# Designing a minibinder against the ribosome assembly cofactor RimP

Target, RimP from Metamycoplasmataceae (possibly a single domain): MIQKLKKRINFEVNLIEFVKRDGLNFLDIELPDTNLKSIEEKTKLISNIIDEIDKTNDNYYLNVFSSGTEKEIKLKDINLFIGKYLSIKSSKQYFEKNDWEGDLLENINEHIILKINNKGRIQKLQIEKKYIVYIKTTAKLRKDK

Starting binder: QSFWDEYADKGFPIIIQNKKDKLMVLEEFEEETVTLRDLDTKEVLAIIDRKNFLKELDEFFNQ

The predicted pose of the binder on its target:
Amino acid sequence: MIQKLKKRINFEVNLIEFVKRDGLNFLDIELPDTNLKSIEEKTKLISNIIDEIDKTNDNYYLNVFSSGTEKEIKLKDINLFIGKYLSIKSSKQYFEKNDWEGDLLENINEHIILKINNKGRIQKLQIEKKYIVYIKTTAKLRKDK
Amino acid sequence: QSFWDEYADKGFPIIIQNKKDKLMVLEEFEEETVTLRDLDTKEVLAIIDRKNFLKELDEFFNQ
């Protein structure tokens, strides 16, 4: 089915795959689009194509989502991003820089721990929450593995 | 919980529907709940437990 669906879709798609989560089947489709209206319209197009080509009675969820853009997150929500790649600006300098990117490793009462690349060295950076100016998700494209 | 780990650094929106024509839009995250909205009307259809999201989503669609 996926190959037939790819042939029928006339817009860019980053990913199409079946995924099982907790015994439930999902058809995951990642789009490069960044707004709700566009995702909504393309979901309806995809759903209509699936209705034409899928003759099975298999039960699954169609899951359509954005690859994302840079967006600011609130510090109170930081626990949702443990393990994710973030861009952080601070009013205090760390290693003579106010801007760091890296994987969020830990959230501790007064600070966070970020895994950074500091001039070729992979290390942990402790950033004090009181000095955080903003936190953003970063659009990080996975290179071909 | 692992479902949300996959989408924490992805952009919004996310639209989830079953193969039947019921469309849901996830509008925002709270620490403990997720709000399900009708894609067309934007009305709140349910507020479900974030931790047990997949179970409660499946129960919602099979009611």
């Amino acid at each position: 089915m996926i190959q037939k669906l790819k042939k029928r879709i006339n817009f860019e798609v980053n990913l199409i795959e079946f995924v099982k989560r907790d015994g439930l089947n999902f058809l995951d489709i990642e789009l490069p689009d960044t707004n709700l209206k566009s995702i909504e319209e393309k979901t309806k197009l995809i759903s209509n194509i699936i209705d034409e080509i899928d003759k099975t009675n298999d039960n699954y969820y169609l899951n359509v989502f954005s690859s994302g853009t840079e967006k600011e997150i609130k510090l109170k929500d930081i626990n949702l991003f443990i393990g994710k790649y973030l861009s952080i600006k601070s009013s205090k300098q760390y290693f003579e820089k106010n801007d760091w990117e890296g994987d969020l490793l830990e959230n501790i009462n007064e600070h966070i721990i970020l895994k950074i690349n500091n001039k070729g060295r992979i290390q942990k950076l402790q950033i004090e929450k009181k000095y955080i100016v903003y936190i953003k998700t970063t659009a990080k494209l996975r290179k071909d593995k | 919980q692992s479902f949300w780990d996959e989408y924490a650094d992805k952009g919004f929106p996310i639209i989830i529907q079953n193969k039947k024509d019921k469309l849901m839009v996830l509008e925002e995250f709270e620490e403990e709940t997720v709000t399900l909205r009708d894609l067309d009307t934007k009305e709140v259809l349910a507020i479900i437990d974030r931790k047990n999201f997949l179970k409660e989503l499946d129960e919602f669609f099979n009611q």

All structures and binding effects described here were calculated, and none was observed in an experiment.

## The helices and the approach to the first strand

The first step changed binder aspartate 58 to glutamate, and predicted affinity held steady. From the second helix, Asp58 had rested against target Leu24 and hydrogen-bonded to target Tyr61. The longer glutamate kept the leucine contact but lost the bond, while binder Lys19 gained one to target Thr56, perhaps in compensation. The starting design remained the running best.

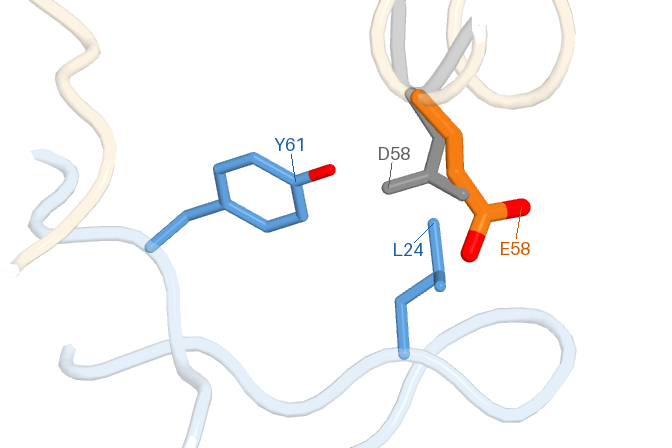
Aspartate 58 to glutamate beside target Leu24 and Tyr61, with the old side chain gray, the new one orange and target residues blue. In every panel, a dashed line is a polar contact in that particular model; only those that persist from model to model count as bonds in the text.

Mutating binder glutamate 6 to aspartate and proline 13 to valine together also left predicted affinity about level. In the first helix, Asp6 preserved the salt bridge to target Arg21 without crowding the like-charged target Asp28. In the following loop, Val13 met target Phe65 but gave up proline's contacts with target Asn35, Leu36 and Ile39 and its backbone bond to Ser66. Gains and losses may have cancelled, and neither mutation was kept.

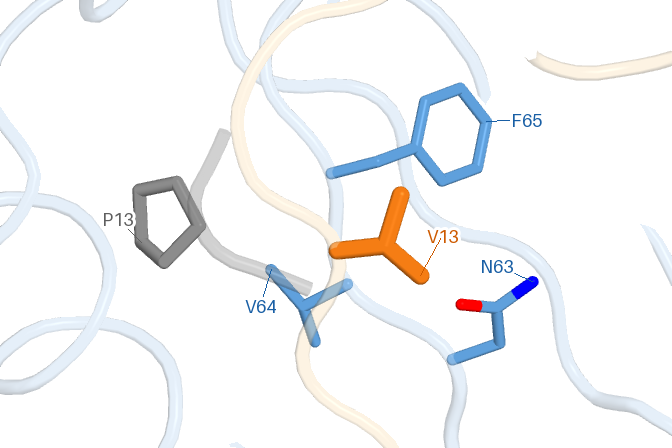
Proline 13 to valine near target Asn63, Val64 and Phe65, with the old binder laid onto the new pose.

With binder phenylalanine 61 changed to lysine, predicted affinity fell sharply. Phe61, in the second helix, had lain against target Tyr61, and the variant could not be placed reliably. A flexible, charged chain was probably a poor substitute for that aromatic surface.

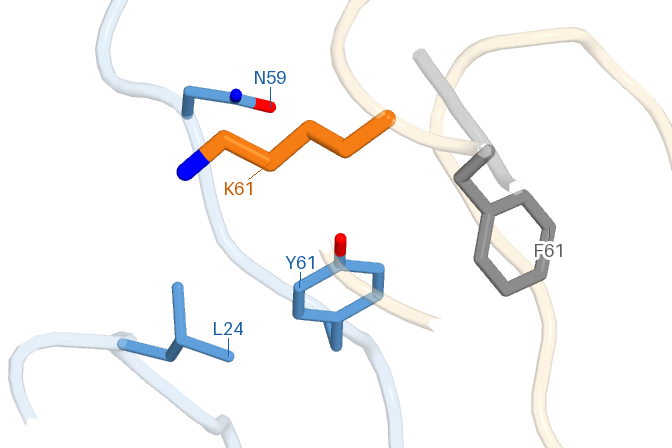
Phenylalanine 61 to lysine near target Leu24, Asn59 and Tyr61, with the variant laid onto the earlier pose.

## The loop before the second helix

Predicted affinity fell when binder arginine 50 became phenylalanine. This loop arginine had made no lasting contact with the target, and the variant's binding mode was uncertain, so contacts offered no explanation.

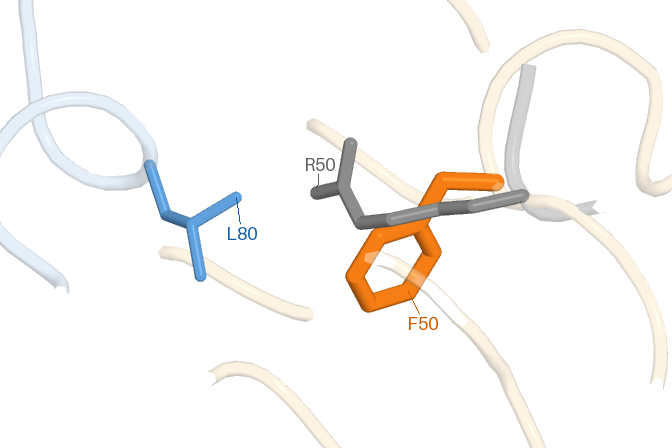
Arginine 50 to phenylalanine near target Leu80, with the variant laid onto the earlier pose.

The next step, binder arginine 50 to leucine, likewise lowered predicted affinity. Leucine did not engage the target either. Elsewhere, binder Leu23 reached target Thr43, but binder Pro13 lost its hold on target Asn35, Ile39 and Ser66. Since both hydrophobic replacements cost something, arginine may have helped indirectly, through the binder's shape or charge. It stayed.

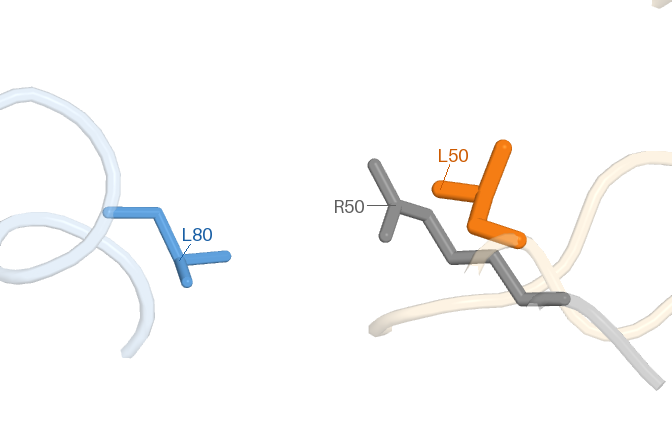
Arginine 50 to leucine near target Leu80.

## The first strand and the loops around it

Binder isoleucine 15 to glutamate, combined with lysine 42 to arginine, brought a large fall in predicted affinity. Ile15 had paired its backbone with target Val64 and tucked its side chain against target Ile39, Glu40 and Thr43, while Lys42, in a loop, had formed a salt bridge with that same Glu40. No dependable complex emerged for the variant. Burying a carboxylate beside a target acid seemed the likelier cause, since arginine retains lysine's charge, but the mutations were not tested separately.

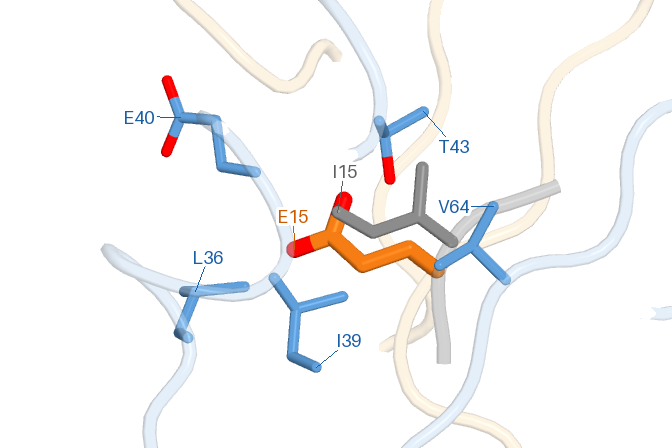
Isoleucine 15 to glutamate among target Leu36, Ile39, Glu40, Thr43 and Val64, with the variant laid onto the earlier pose.

Changing binder glutamine 17 to phenylalanine made little difference to predicted affinity. Gln17 had hydrogen-bonded to target Ser47 and to the backbone of target Leu62, whereas the ring only grazed target Tyr60 and Tyr61. The binder shifted, and its Ile14 and Ile16 formed backbone bonds with target Val64 and Leu62. This alternative strand pairing may have offset the loss, but the mutation was not adopted.

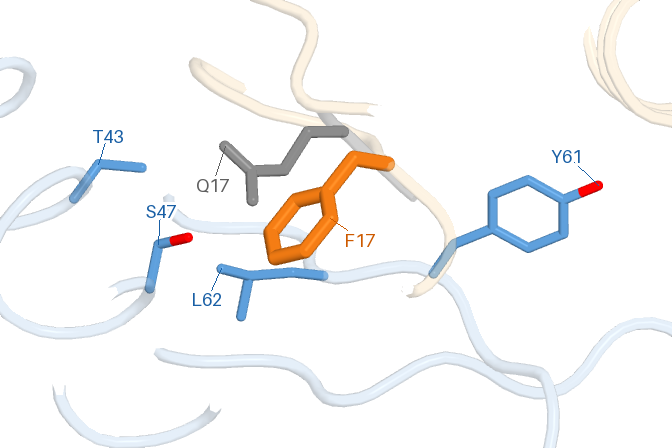
Glutamine 17 to phenylalanine near target Thr43, Ser47, Tyr61 and Leu62.

Predicted affinity dropped steeply on mutating binder lysine 19 to leucine. Just beyond the strand, Lys19 had formed a salt bridge with target Asp54, hydrogen-bonded to the backbones of target Thr56 and Tyr60, and leaned on Tyr60. The variant had no well-defined placement. Leucine lacks both the reach and the charged tip, so it presumably could not anchor this end of the strand.

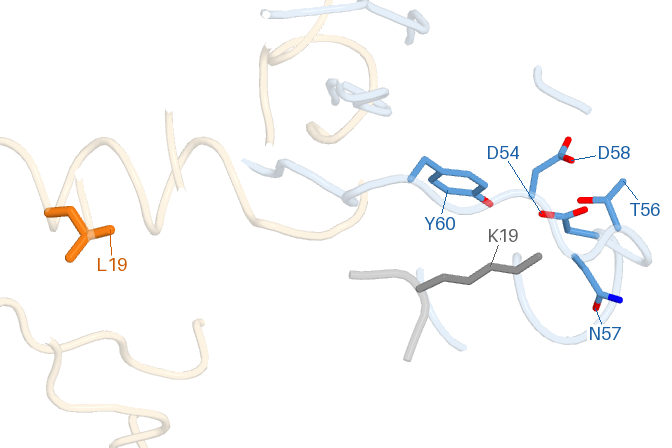
Lysine 19 to leucine near target Asp54, Thr56, Asn57, Asp58 and Tyr60, with the variant laid onto the earlier pose.

The following step paired binder phenylalanine 12 to methionine with phenylalanine 61 to tryptophan, and predicted affinity fell. Loop residue 12 exchanged target Lys71 for Ser66, while Trp61 still met target Tyr61. The binder moved, and its Pro13 lost target Asn35 and the backbone bond to Ser66. Either the flexible methionine or the bulkier ring could have disturbed the fit.

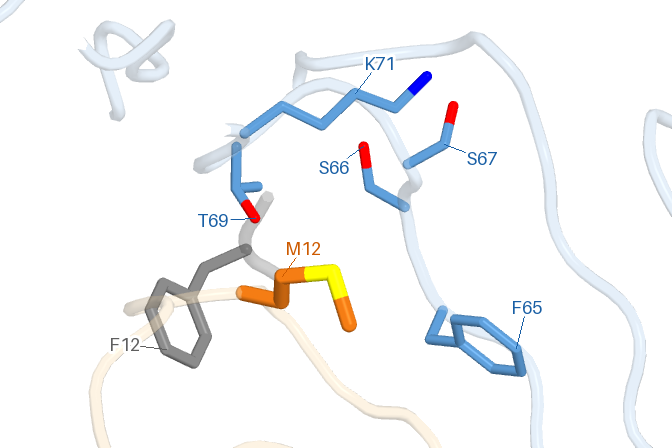
Phenylalanine 12 to methionine near target Phe65, Ser66, Ser67, Thr69 and Lys71.

Binder leucine 39 to histidine left predicted affinity essentially unchanged. This loop residue moved from target Glu40 to Lys44, both on the same helix. As the complex rearranged, binder Phe3 and Trp4 found target Phe65 and Phe26, while binder Glu6 and Tyr7 lost their polar links to target Arg21. The exchange appeared roughly even, and the starting design was still the running best.

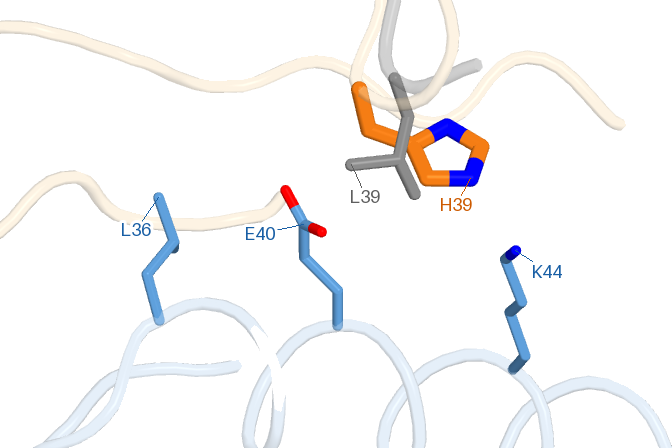
Leucine 39 to histidine near target Leu36, Glu40 and Lys44.

## The first strand and the first helix

When binder glutamine 17 became glutamate, predicted affinity rose, and this variant became the running best. Glu17 kept the bonds to target Ser47 and the Leu62 backbone, though it no longer nestled against Leu62. The binder settled differently, bringing its Phe3, Trp4 and Phe12 against target Phe65, Phe26 and Ser66, respectively, at the expense of the polar links from Glu6 and Tyr7 to target Arg21. A carboxylate may accept serine's hydrogen bond more strongly than an amide does. The new aromatic contacts may also have helped, although a similar rearrangement had brought no gain with His39.

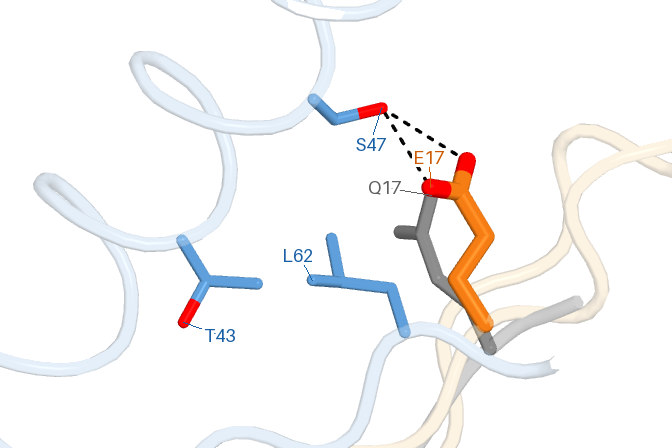
Glutamine 17 to glutamate near target Thr43, Ser47 and Leu62.

On that background, binder phenylalanine 12 to tryptophan with glutamate 17 to arginine made predicted affinity fall. Phe12 had been lodged against target Ile39, Ser66 and Thr69, but tryptophan merely brushed Ser66 and Gly68. Arg17 retained the bonds to target Ser47 and Leu62 and added a salt bridge to target Asp51. However, the binder shifted, and its Phe3 and Trp4 lost their aromatic partners. The extra bridge apparently did not repay the lost packing, though neither mutation could be singled out. Both were dropped.

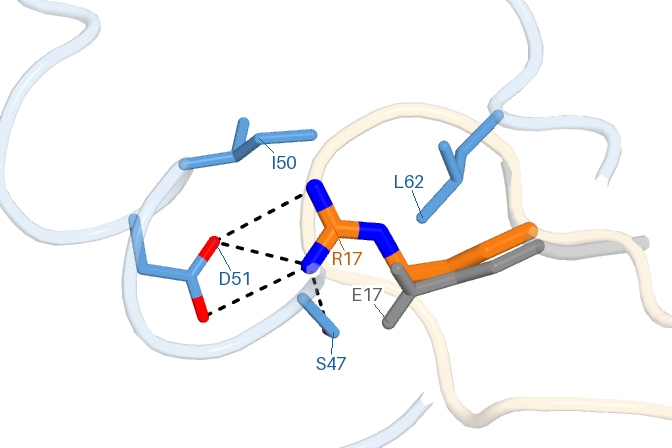
Glutamate 17 to arginine near target Ser47, Ile50, Asp51 and Leu62.

Binder tryptophan 4 to phenylalanine, together with asparagine 18 to serine, raised predicted affinity, and both were carried forward. The smaller residues kept their predecessors' partners: target Arg21 and Phe26 for Phe4 in the helix, and target Tyr61 for Ser18 in the strand. Binder Pro13 regained target Leu36, while binder Lys20 left target Asn59. Reduced bulk may have let the surfaces seat better, but the gain belonged to the pair.

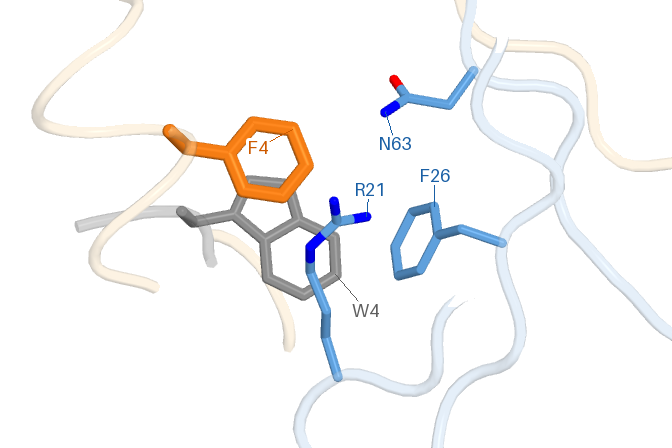
Tryptophan 4 to phenylalanine near target Arg21, Phe26 and Asn63.

## In and around the second strand

Shortening binder glutamate 30 to aspartate made predicted affinity fall a long way. Neither version of this loop residue steadily touched the target, yet the binder repositioned. Its Phe3 and Phe4 lost target Phe65 and Phe26, and its Tyr7 lost a hydrogen bond to the target Ser66 backbone. Polar links to target Arg21 returned, as did a salt bridge from binder Lys10 to target Glu30. The shorter side chain may have altered the binder's own loop, but the contacts did not show how.

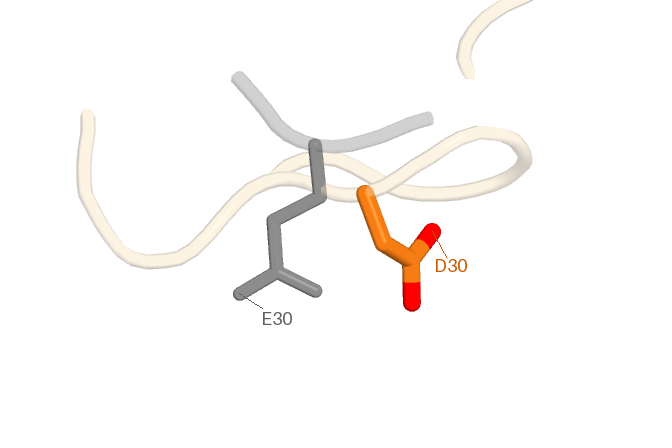
Glutamate 30 to aspartate, with the old binder laid onto the new pose and no target residue close enough to draw.

Predicted affinity scarcely moved with binder lysine 22 to histidine. Lys22, in the second strand, had formed a salt bridge with target Asp51, which the shorter, largely neutral histidine only skimmed. Binder Lys19 gained a hydrogen bond to target Ser47, and binder Tyr7 lost some contact with target Ser66. The bridge seemed dispensable, though the running best kept its lysine.

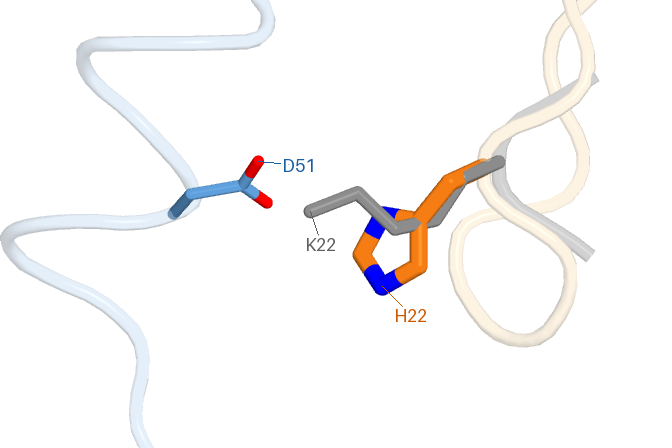
Lysine 22 to histidine near target Asp51.

Mutating binder glutamate 27 to proline made predicted affinity rise, giving a new running best. Neither residue made sustained target contact from this second-strand position. Elsewhere, binder Pro13 and Met24 gained target Ile39 and Thr43, while binder Ile16 lost target Asn63 and binder Asp40 approached the like-charged target Glu40. Proline restricts the backbone and may have held the strand in a useful shape, an indirect effect that the contacts could not establish.

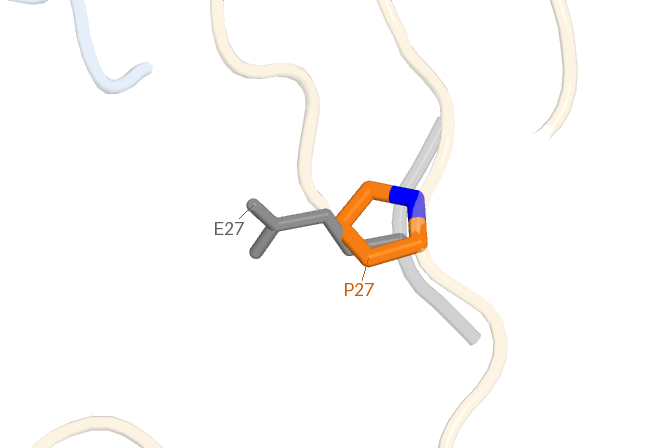
Glutamate 27 to proline, with no target residue close enough to draw.

## The interface as a whole

The best design overall carried tryptophan 4 to phenylalanine, glutamine 17 to glutamate, asparagine 18 to serine and glutamate 27 to proline. Its predicted affinity was far above that of the starting binder, and its interface was modelled with confidence.

Final binder: QSFFDEYADKGFPIIIESKKDKLMVLPEFEEETVTLRDLDTKEVLAIIDRKNFLKELDEFFNQ

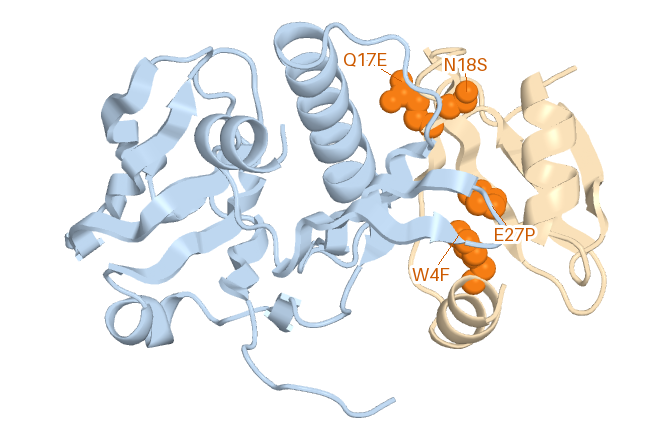
The whole final complex, with the target pale blue, the binder pale orange and side chains that differ from the start as orange spheres.

The predictions favored a binder strand paired with the target backbone at Tyr60, Leu62 and Val64. Along it, they favored hydrophobic Ile15 against target Ile39 and Thr43, glutamate at 17 facing target Ser47, and a long, positive Lys19 beside target Tyr60 and a nearby aspartate, finally Asp51.

Around that strand, the favored arrangement put binder Phe3, Phe4 and Tyr7 over target Phe65 and Phe26, Phe12 by target Ser66, Pro13 against target Leu36 and Ile39, and Phe61 on target Tyr61. The smaller Phe4 and Ser18 were preferred as a pair. Away from direct contact, the models favored Pro27, Glu30 and Arg50 in the binder.

The predictions argued against leucine at binder position 19, lysine at 61, hydrophobic residues at 50 and aspartate at 30. Less certainly, because they came in paired mutations, they also discouraged an acid at 15, arginine at 17, tryptophan at 61 and replacing Phe12. Added salt bridges did not improve predicted affinity when aromatic packing was lost alongside them.